# A nanobody against an esterase, one mutant at a time

The target is an esterase: MQVVQKFLWNDRFVTVAMPVGYDEQNPKPFKTVIVQDGDYIFNKLIEDKPRNIMYVGIEPVDRNREYTPWEEKVDQAHYAGNANQYLDMLEFELIPFLKEHYHIFDEAEYLAIGGGSFGALVSLYALLTRPHLFGSYILMSASMWYPNFLDFIKNSKSIEYPRHIYWYVVSKTG

The starting binder is this nanobody, numbered sequentially along its chain: EVQLVESGGGLVQAGGSLRLSCVASGIDDDLLVAAWYRQPPGNERDWVATILSDRTFYADSVKGRFTVSRDNAKNTLYLQMNSLEPEDTATYYCWDFVALIWGQGTLVTVSS

Predicted complex (target, then binder):
């Protein structure tokens, strides 16, 4: 049975699902998966969950601002493009908090980021802009249609070390 | 009209090789971000390989045996499959992440 804690942190809810058998005084090595869109994605990721993984769901304050890499207006929607600031918060605030209070292992081989749609977009943006932070990526139907994102991919540096990327598509397969 | 058409599937013995093709028409993204998926009989569609500009990514189960590539002049995505195993038996699908479309699939059967 997995222990789950939900709390307000930096003006958004964070949900932590502990590894089964988690011992804060003498923790065995475990991987941590930071998941966009709070606990919604947990049901899809933890249905047959491995026992030795911590899941951290983080709700956005404003999805259209935090999950988009630059400002765009598409039809009636406005996207403010604060993904750099959001990812800075993950790297310099959330991960240190998790290390201090949950004793996570913060080497890239123990860190994963993921999400769906715009959550996958910002996770892929993390790969392209700070490729040393996460060793694994879980990308569910990433919104690669985002204006100018393909050009950004073309101009990004090559990734120089192996990463584990899981490319899921949500489709009607019957 | 935007369309992806896979071909090259068939029956092959274990240890053999096949090359799948996915020809794109009516797209304007040059298959910049595209992937192969496979659906084994009675199972869900599993990711196999992705090409992202000049970078490639592979599922652990196929790494070292499969190679994804793109020929921009022919608007075609390829999957070279070597050292095939019976567990590779599936319908293989091409996916374009920009156009958000699937092909109709090509069946690969690997016999022991």
């Amino acid at each position: 049975m997995q222990v789950v804690q939900k709390f307000l942190w930096n003006d958004r809810f964070v949900t932590v699902a502990m590894p089964v058998g988690y011992d804060e005084q003498n923790p065995k090595p475990f991987k941590t998966v930071i998941v966009q869109d709070g606990d919604y994605i947990f049901n899809k990721l933890i249905e047959d969950k491995p026992r030795n993984i911590m899941y951290v769901g983080i709700e956005p304050v404003d999805r259209n601002r935090e999950y988009t890499p630059w400002e765009e207006k598409v039809d009636q929607a406005h996207y403010a493009g604060n993904a750099n600031q959001y990812l800075d918060m993950l790297e310099f605030e959330l991960i240190p908090f998790l290390k201090e209070h949950y004793h996570i292992f913060d080497e890239a081989e123990y860190l994963a980021i993921g999400g769906g749609s715009f959550g996958a977009l910002v996770s892929l943006y993390a790969l392209l802009t700070r490729p040393h932070l996460f060793g694994s990526y879980i990308l569910m139907s990433a919104s690669m249609w985002y204006p100018n994102f393909l050009d950004f991919i073309k101009n990004s540096k090559s990734i120089e070390y192996p990463r584990h990327i899981y490319w899921y598509v949500v489709s009607k397969t019957g | 009209e935007v369309q992806l058409v896979e071909s090259g599937g068939g029956l092959v013995q274990a240890g053999g090789s096949l090359r799948l093709s996915c020809v794109a028409s009516g797209i304007d993204d040059d298959l910049l971000v595209a992937a192969w998926y496979r659906q084994p009989p009675g199972n869900e569609r599993d990711w196999v390989a992705t090409i992202l500009s000049d970078r490639t990514f592979y599922a652990d189960s196929v790494k070292g045996r499969f190679t994804v590539s793109r020929d921009n002049a022919k608007n075609t995505l390829y999957l070279q499959m070597n050292s095939l195993e019976p567990e590779d038996t599936a319908t293989y699908y091409c996916w374009d992440f920009v156009a958000l479309i699937w092909g109709q699939g090509t069946l690969v059967t690997v016999s022991s």

All structures and effects here come from computer prediction, with nothing measured at the bench.

## CDR1 and CDR2

The first mutant carries V33K in the binder's CDR1 loop, and the predicted effect is negative. Val33 rests against the target's Met144, whereas the lysine version cannot be placed on the target with confidence. A charged side chain probably suits this nonpolar spot poorly, and the starting design remains the parent sequence.

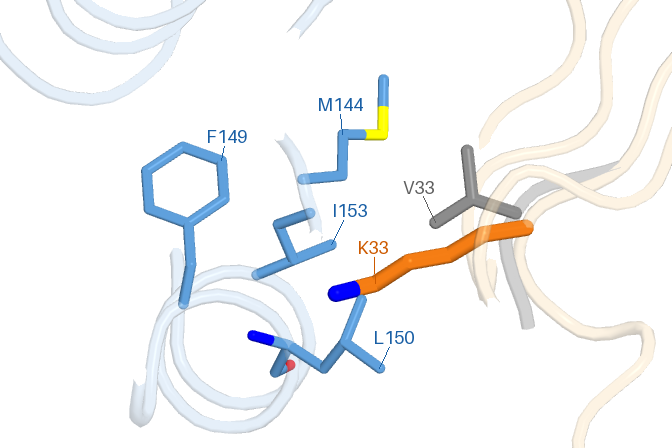
V33K is overlaid on the parent's pose, with the old side chain gray, the new one orange, and target Met144, Phe149, Leu150 and Ile153 blue. The close-ups each come from a single predicted structure, whose polar contacts are dashed; only those that persist from model to model count as bonds in the text.

With S53N and R55N together in CDR2, computed binding goes up. Ser53 only grazes target Ile153 and Lys154, but Asn53 packs against both and hydrogen bonds to their backbone. Arg55 bonds to the backbone of target Ser156 and Lys157; Asn55 bonds to that of Ile159 instead, while still touching that residue.

Short amides seem well matched to this exposed backbone, though neither mutation can take sole credit. Both enter the parent sequence.

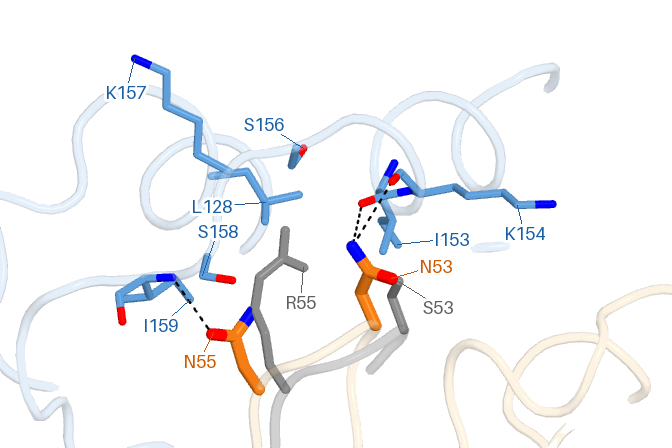
S53N and R55N are shown with target Ile153, Lys154 and Ser156 through Ile159.

The next mutant pairs V33I with F57V and scores far below the parent sequence. Val33 touches target Met144 and Ile153, while Phe57 covers target Ile165 and Trp167. The mutant has no reliable pose to compare. Losing the aromatic ring may be costly, but the two effects cannot be separated, and both mutations are dropped.

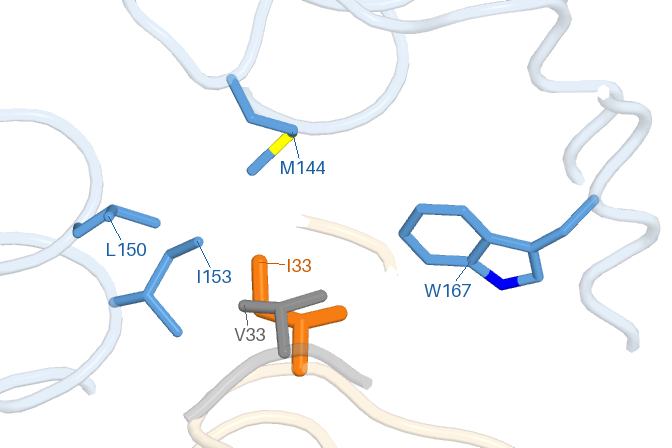
V33I appears among target Met144, Leu150, Ile153 and Trp167.

L52R makes the modelled interaction much weaker. Leu52 sits among the target's Leu124, Ile153 and Trp167, and with arginine there the prediction settles on no clear complex. Burying a charge among these hydrophobic groups would mean shedding water with little compensation, a likely reason for the drop. Leucine stays.

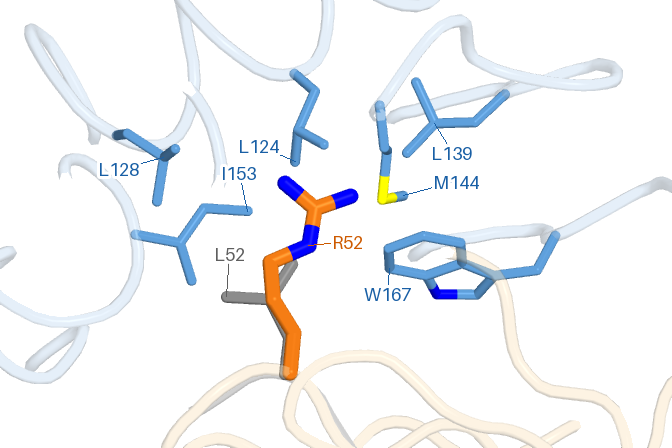
L52R is laid onto the parent's pose beside target Leu124, Ile153 and Trp167.

Back in CDR1, D29H leaves predicted affinity about the same. Aspartate and histidine both lean on target Leu150, which suggests that this contact depends little on the negative charge. The parent sequence keeps Asp29.

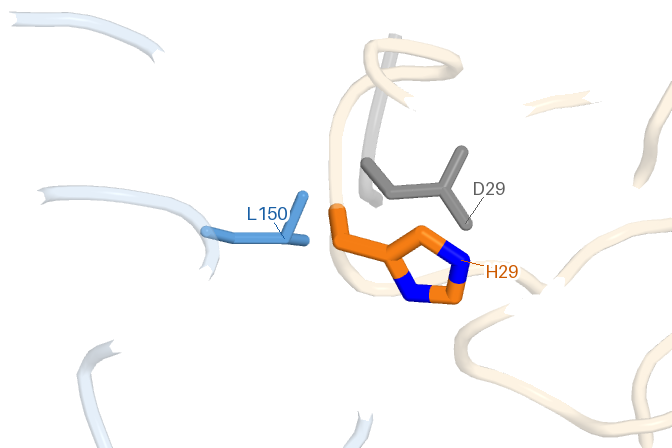
D29H is shown next to target Leu150.

Combining V33N with N55F has a strongly negative predicted effect, and no dependable binding geometry emerges. V33N puts a polar amide where valine meets target Met144 and Ile153. N55F removes the amide from the residue that hydrogen bonds to target Ile159. Either change could be responsible, and neither is kept.

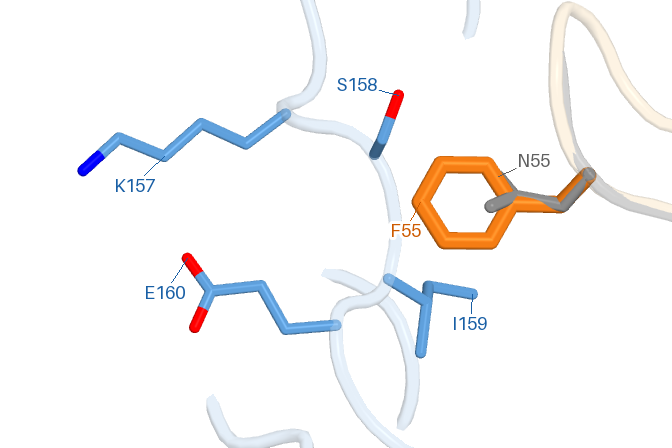
N55F is superimposed on the parent's pose near target Lys157, Ser158, Ile159 and Glu160.

## The surface around target Trp167

For V33F, predicted affinity is much higher. Where valine touches target Met144 and Ile153, phenylalanine reaches Leu124, Leu139, Met144 and Trp167. The ring appears to fill a hydrophobic hollow that valine only partly occupies.

Nearby contacts shift too. In CDR3, Val98 takes over from Phe97 against target Met144, and Leu100 reaches target Ser141, while the binder's Leu52 gives up target Leu124 and Trp167. Phe33 joins the parent sequence.

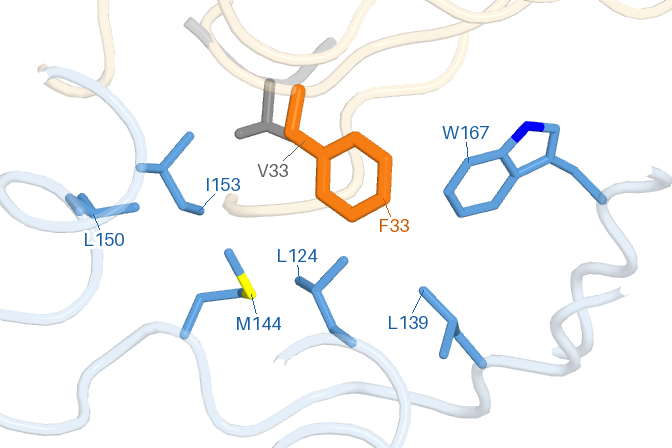
V33F is surrounded by target Leu124, Leu139, Met144, Ile153 and Trp167.

T50W sends computed binding sharply down. The small Thr50 lies against target Trp167, and the tryptophan mutant finds no convincing placement. There is probably too little room for a bulky ring here, so threonine is retained.

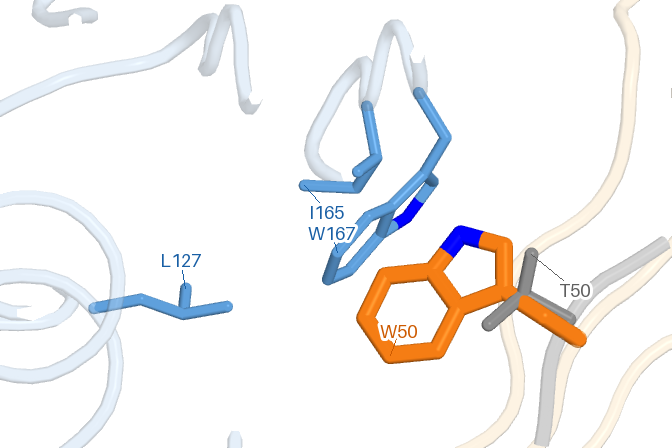
T50W is drawn with target Leu127, Ile165 and Trp167.

A mutant with Y58M in CDR2 and W95M in CDR3 scores below the parent sequence. Tyr58 has no consistent target contact, and Met58 merely brushes target His164. Trp95 packs against target Val169, a contact that methionine fails to hold.

That loss is a plausible cause, despite a new hydrogen bond from the binder's Trp47 to the backbone of target Ile165, but neither mutation is tested alone. The pair is discarded.

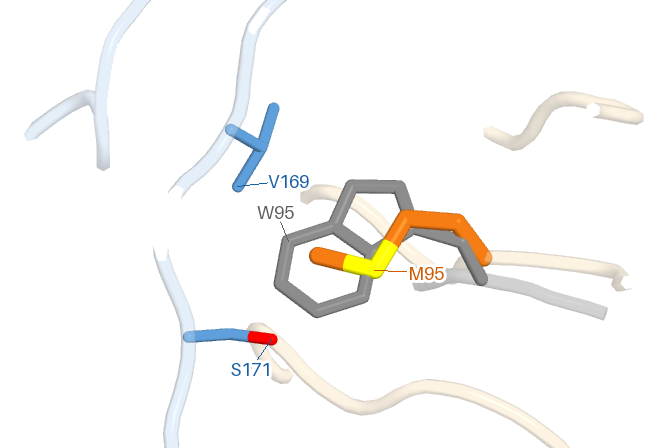
W95M is shown near target Val169 and Ser171.

With L52T, the modelled interaction gets far weaker. Leu52 now rests on target Ile153, and the threonine version yields no trustworthy pose. Taken with the arginine result, this suggests that the position needs both reach and a nonpolar surface. Leu52 stays again.

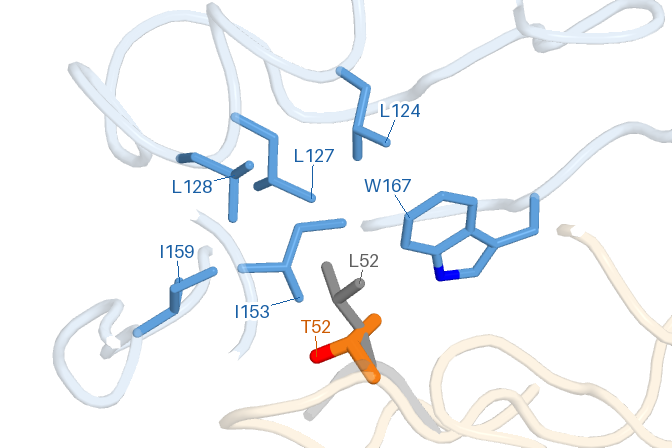
L52T is overlaid on the parent's pose among target Leu124, Leu128, Ile153 and Trp167.

## CDR3 and the patch around target Met144

A34M in CDR1 and V98I in CDR3 together have a positive predicted effect. Ile98 touches target Met144 and Leu150, just as valine does, and binder position 34 makes no lasting target contact before or after. The contacts therefore do not explain the gain. A snugger fit at 98 or better internal packing at 34 is possible, and both mutations pass into the parent sequence.

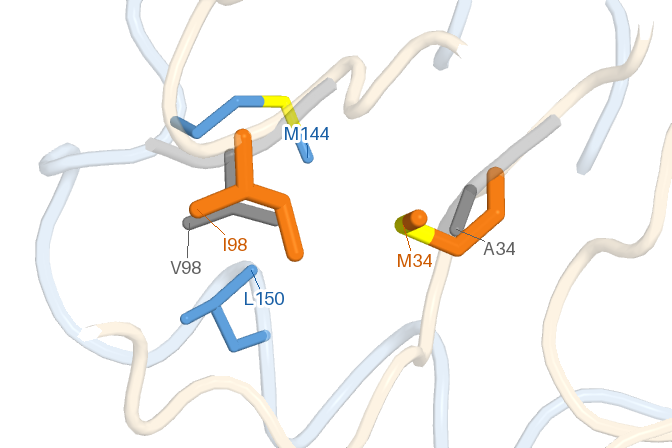
A34M and V98I are pictured with target Met144 and Leu150.

Predicted affinity is far lower when F33V is combined with F97Y. Val33 returns to target Met144 and Ile153, giving up the ring's contacts with Leu124, Leu139 and Trp167. Tyr97 keeps target Val169 but trades Leu139 for Met144 and Trp167. The binder's Ile98 also loses target Met144, and its Leu100 loses target Ser141.

Given the earlier effect of V33F alone, the reversal probably explains much of this, leaving tyrosine's role uncertain. The parent sequence is unchanged.

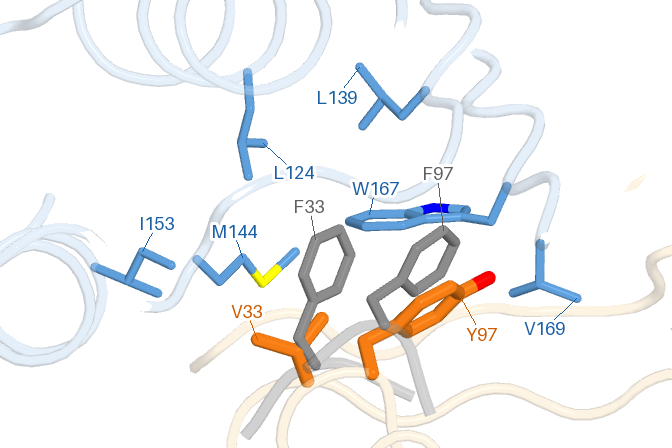
F33V and F97Y appear with target Leu124, Leu139, Met144, Ile153, Trp167 and Val169.

The double mutant N55W and I98W scores far below the parent sequence. Trp55 adds contacts with target Leu127 and Leu128 but lacks asparagine's hydrogen bond to the Ile159 backbone. Trp98 keeps target Leu150 and loses Met144, while the binder's Phe33 shifts away from target Leu139.

The large rings may disturb the fit more than their added surface helps, though their separate effects are unknown. Neither is carried forward.

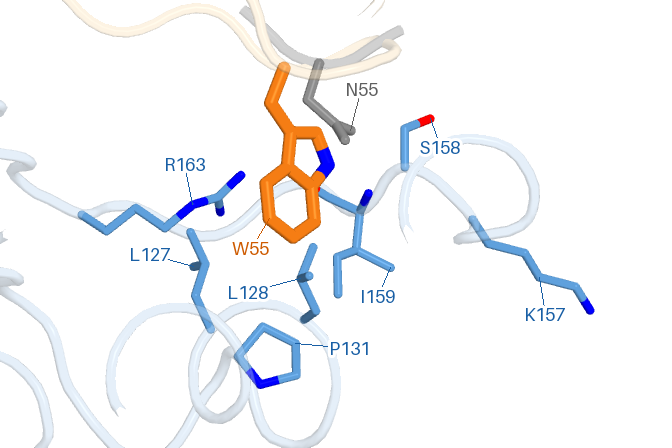
N55W is shown with target Leu127, Leu128, Ser158 and Ile159.

## Along the target strand at Ile165

F57I lowers computed binding by a large margin. Phe57 spans target Ile159, Ile165 and Trp167. Isoleucine keeps Ile165 and picks up target Arg163, but loses Ile159 and Trp167. A broad ring seems to bridge the loop and strand as a branched side chain cannot, which also fits the earlier mutant containing F57V. Phe57 is kept.

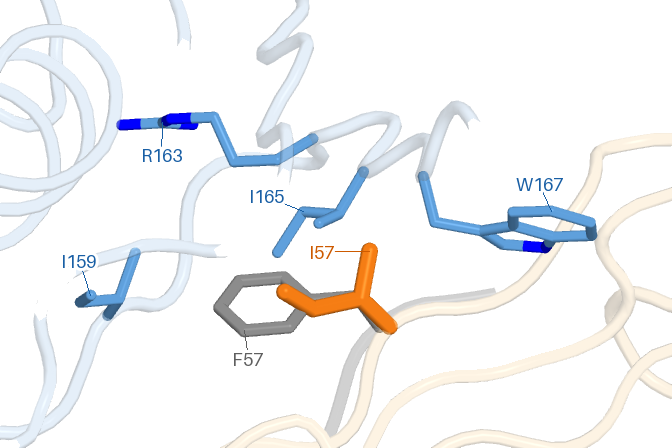
F57I is drawn beside target Ile159, Arg163, Ile165 and Trp167.

For F33M with T50F, the predicted effect is strongly negative. Met33 still meets target Leu124 and Trp167 but exchanges Leu139 for Met144. Phe50 keeps threonine's contact with target Trp167 and adds Ile165, while CDR3 loses its hold on target Met144 and Ser141 through Ile98 and Leu100.

The missing ring at 33, crowding at 50, or both could be to blame. The mutations are set aside.

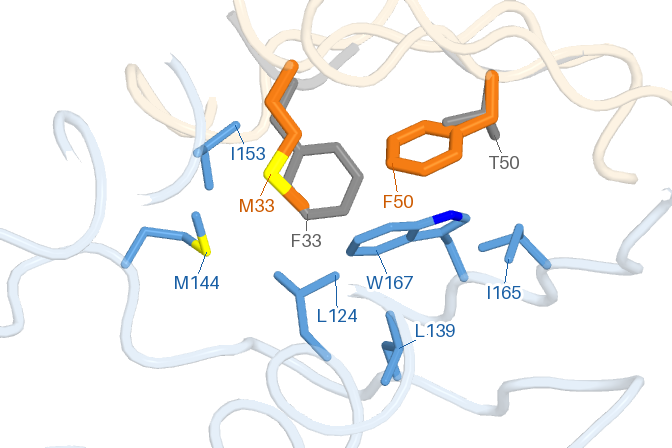
F33M and T50F are shown with target Leu124, Leu139, Met144, Ile165 and Trp167.

## The whole interface

The best design carries V33F, A34M, S53N, R55N and V98I: EVQLVESGGGLVQAGGSLRLSCVASGIDDDLLFMAWYRQPPGNERDWVATILNDNTFYADSVKGRFTVSRDNAKNTLYLQMNSLEPEDTATYYCWDFIALIWGQGTLVTVSS

Its predicted affinity is far higher than that of the starting design, and its interface is modelled with moderate confidence.

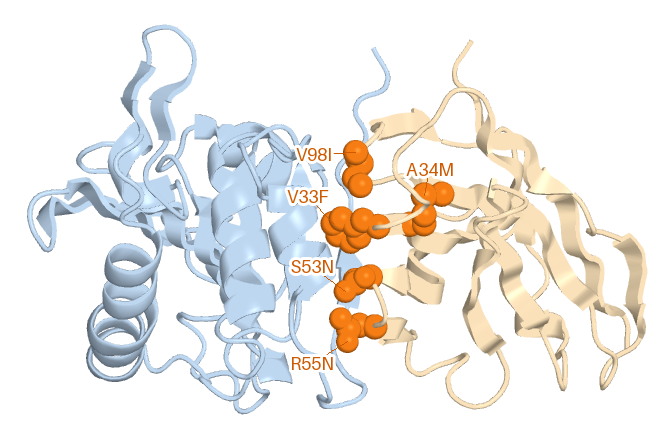
The final complex has the target in pale blue and the binder in pale orange, with side chains that differ from the start as orange spheres.

The predictions favor a closely fitted hydrophobic center. Phenylalanine at binder position 33, against target Leu124, Leu139 and Trp167, gives the clearest single gain. Around it, they favor an aromatic ring at 57, leucine at 52 and a small residue such as threonine at 50. In CDR3, Trp95 and Phe97 cover target Val169, and the medium-sized Ile98 meets target Met144 and Leu150, although the evidence for these positions comes only from paired mutations.

At the edge, the predictions favor asparagines at 53 and 55, introduced together, which hydrogen bond to the target's backbone. The final model also shows salt bridges from binder Asp30 to target Lys154 and from binder Glu44 to target Lys49, plus framework packing by Tyr37, Trp47 and Trp102, none of which is tested by mutation.

The predictions argue against a positive charge at 33 or 52, a smaller side chain at 52 or 57, and a bulky ring at 50. Less certainly, they also disfavor large aromatics at 55 and 98. On this target, added size appears to help only where there is a hollow to receive it.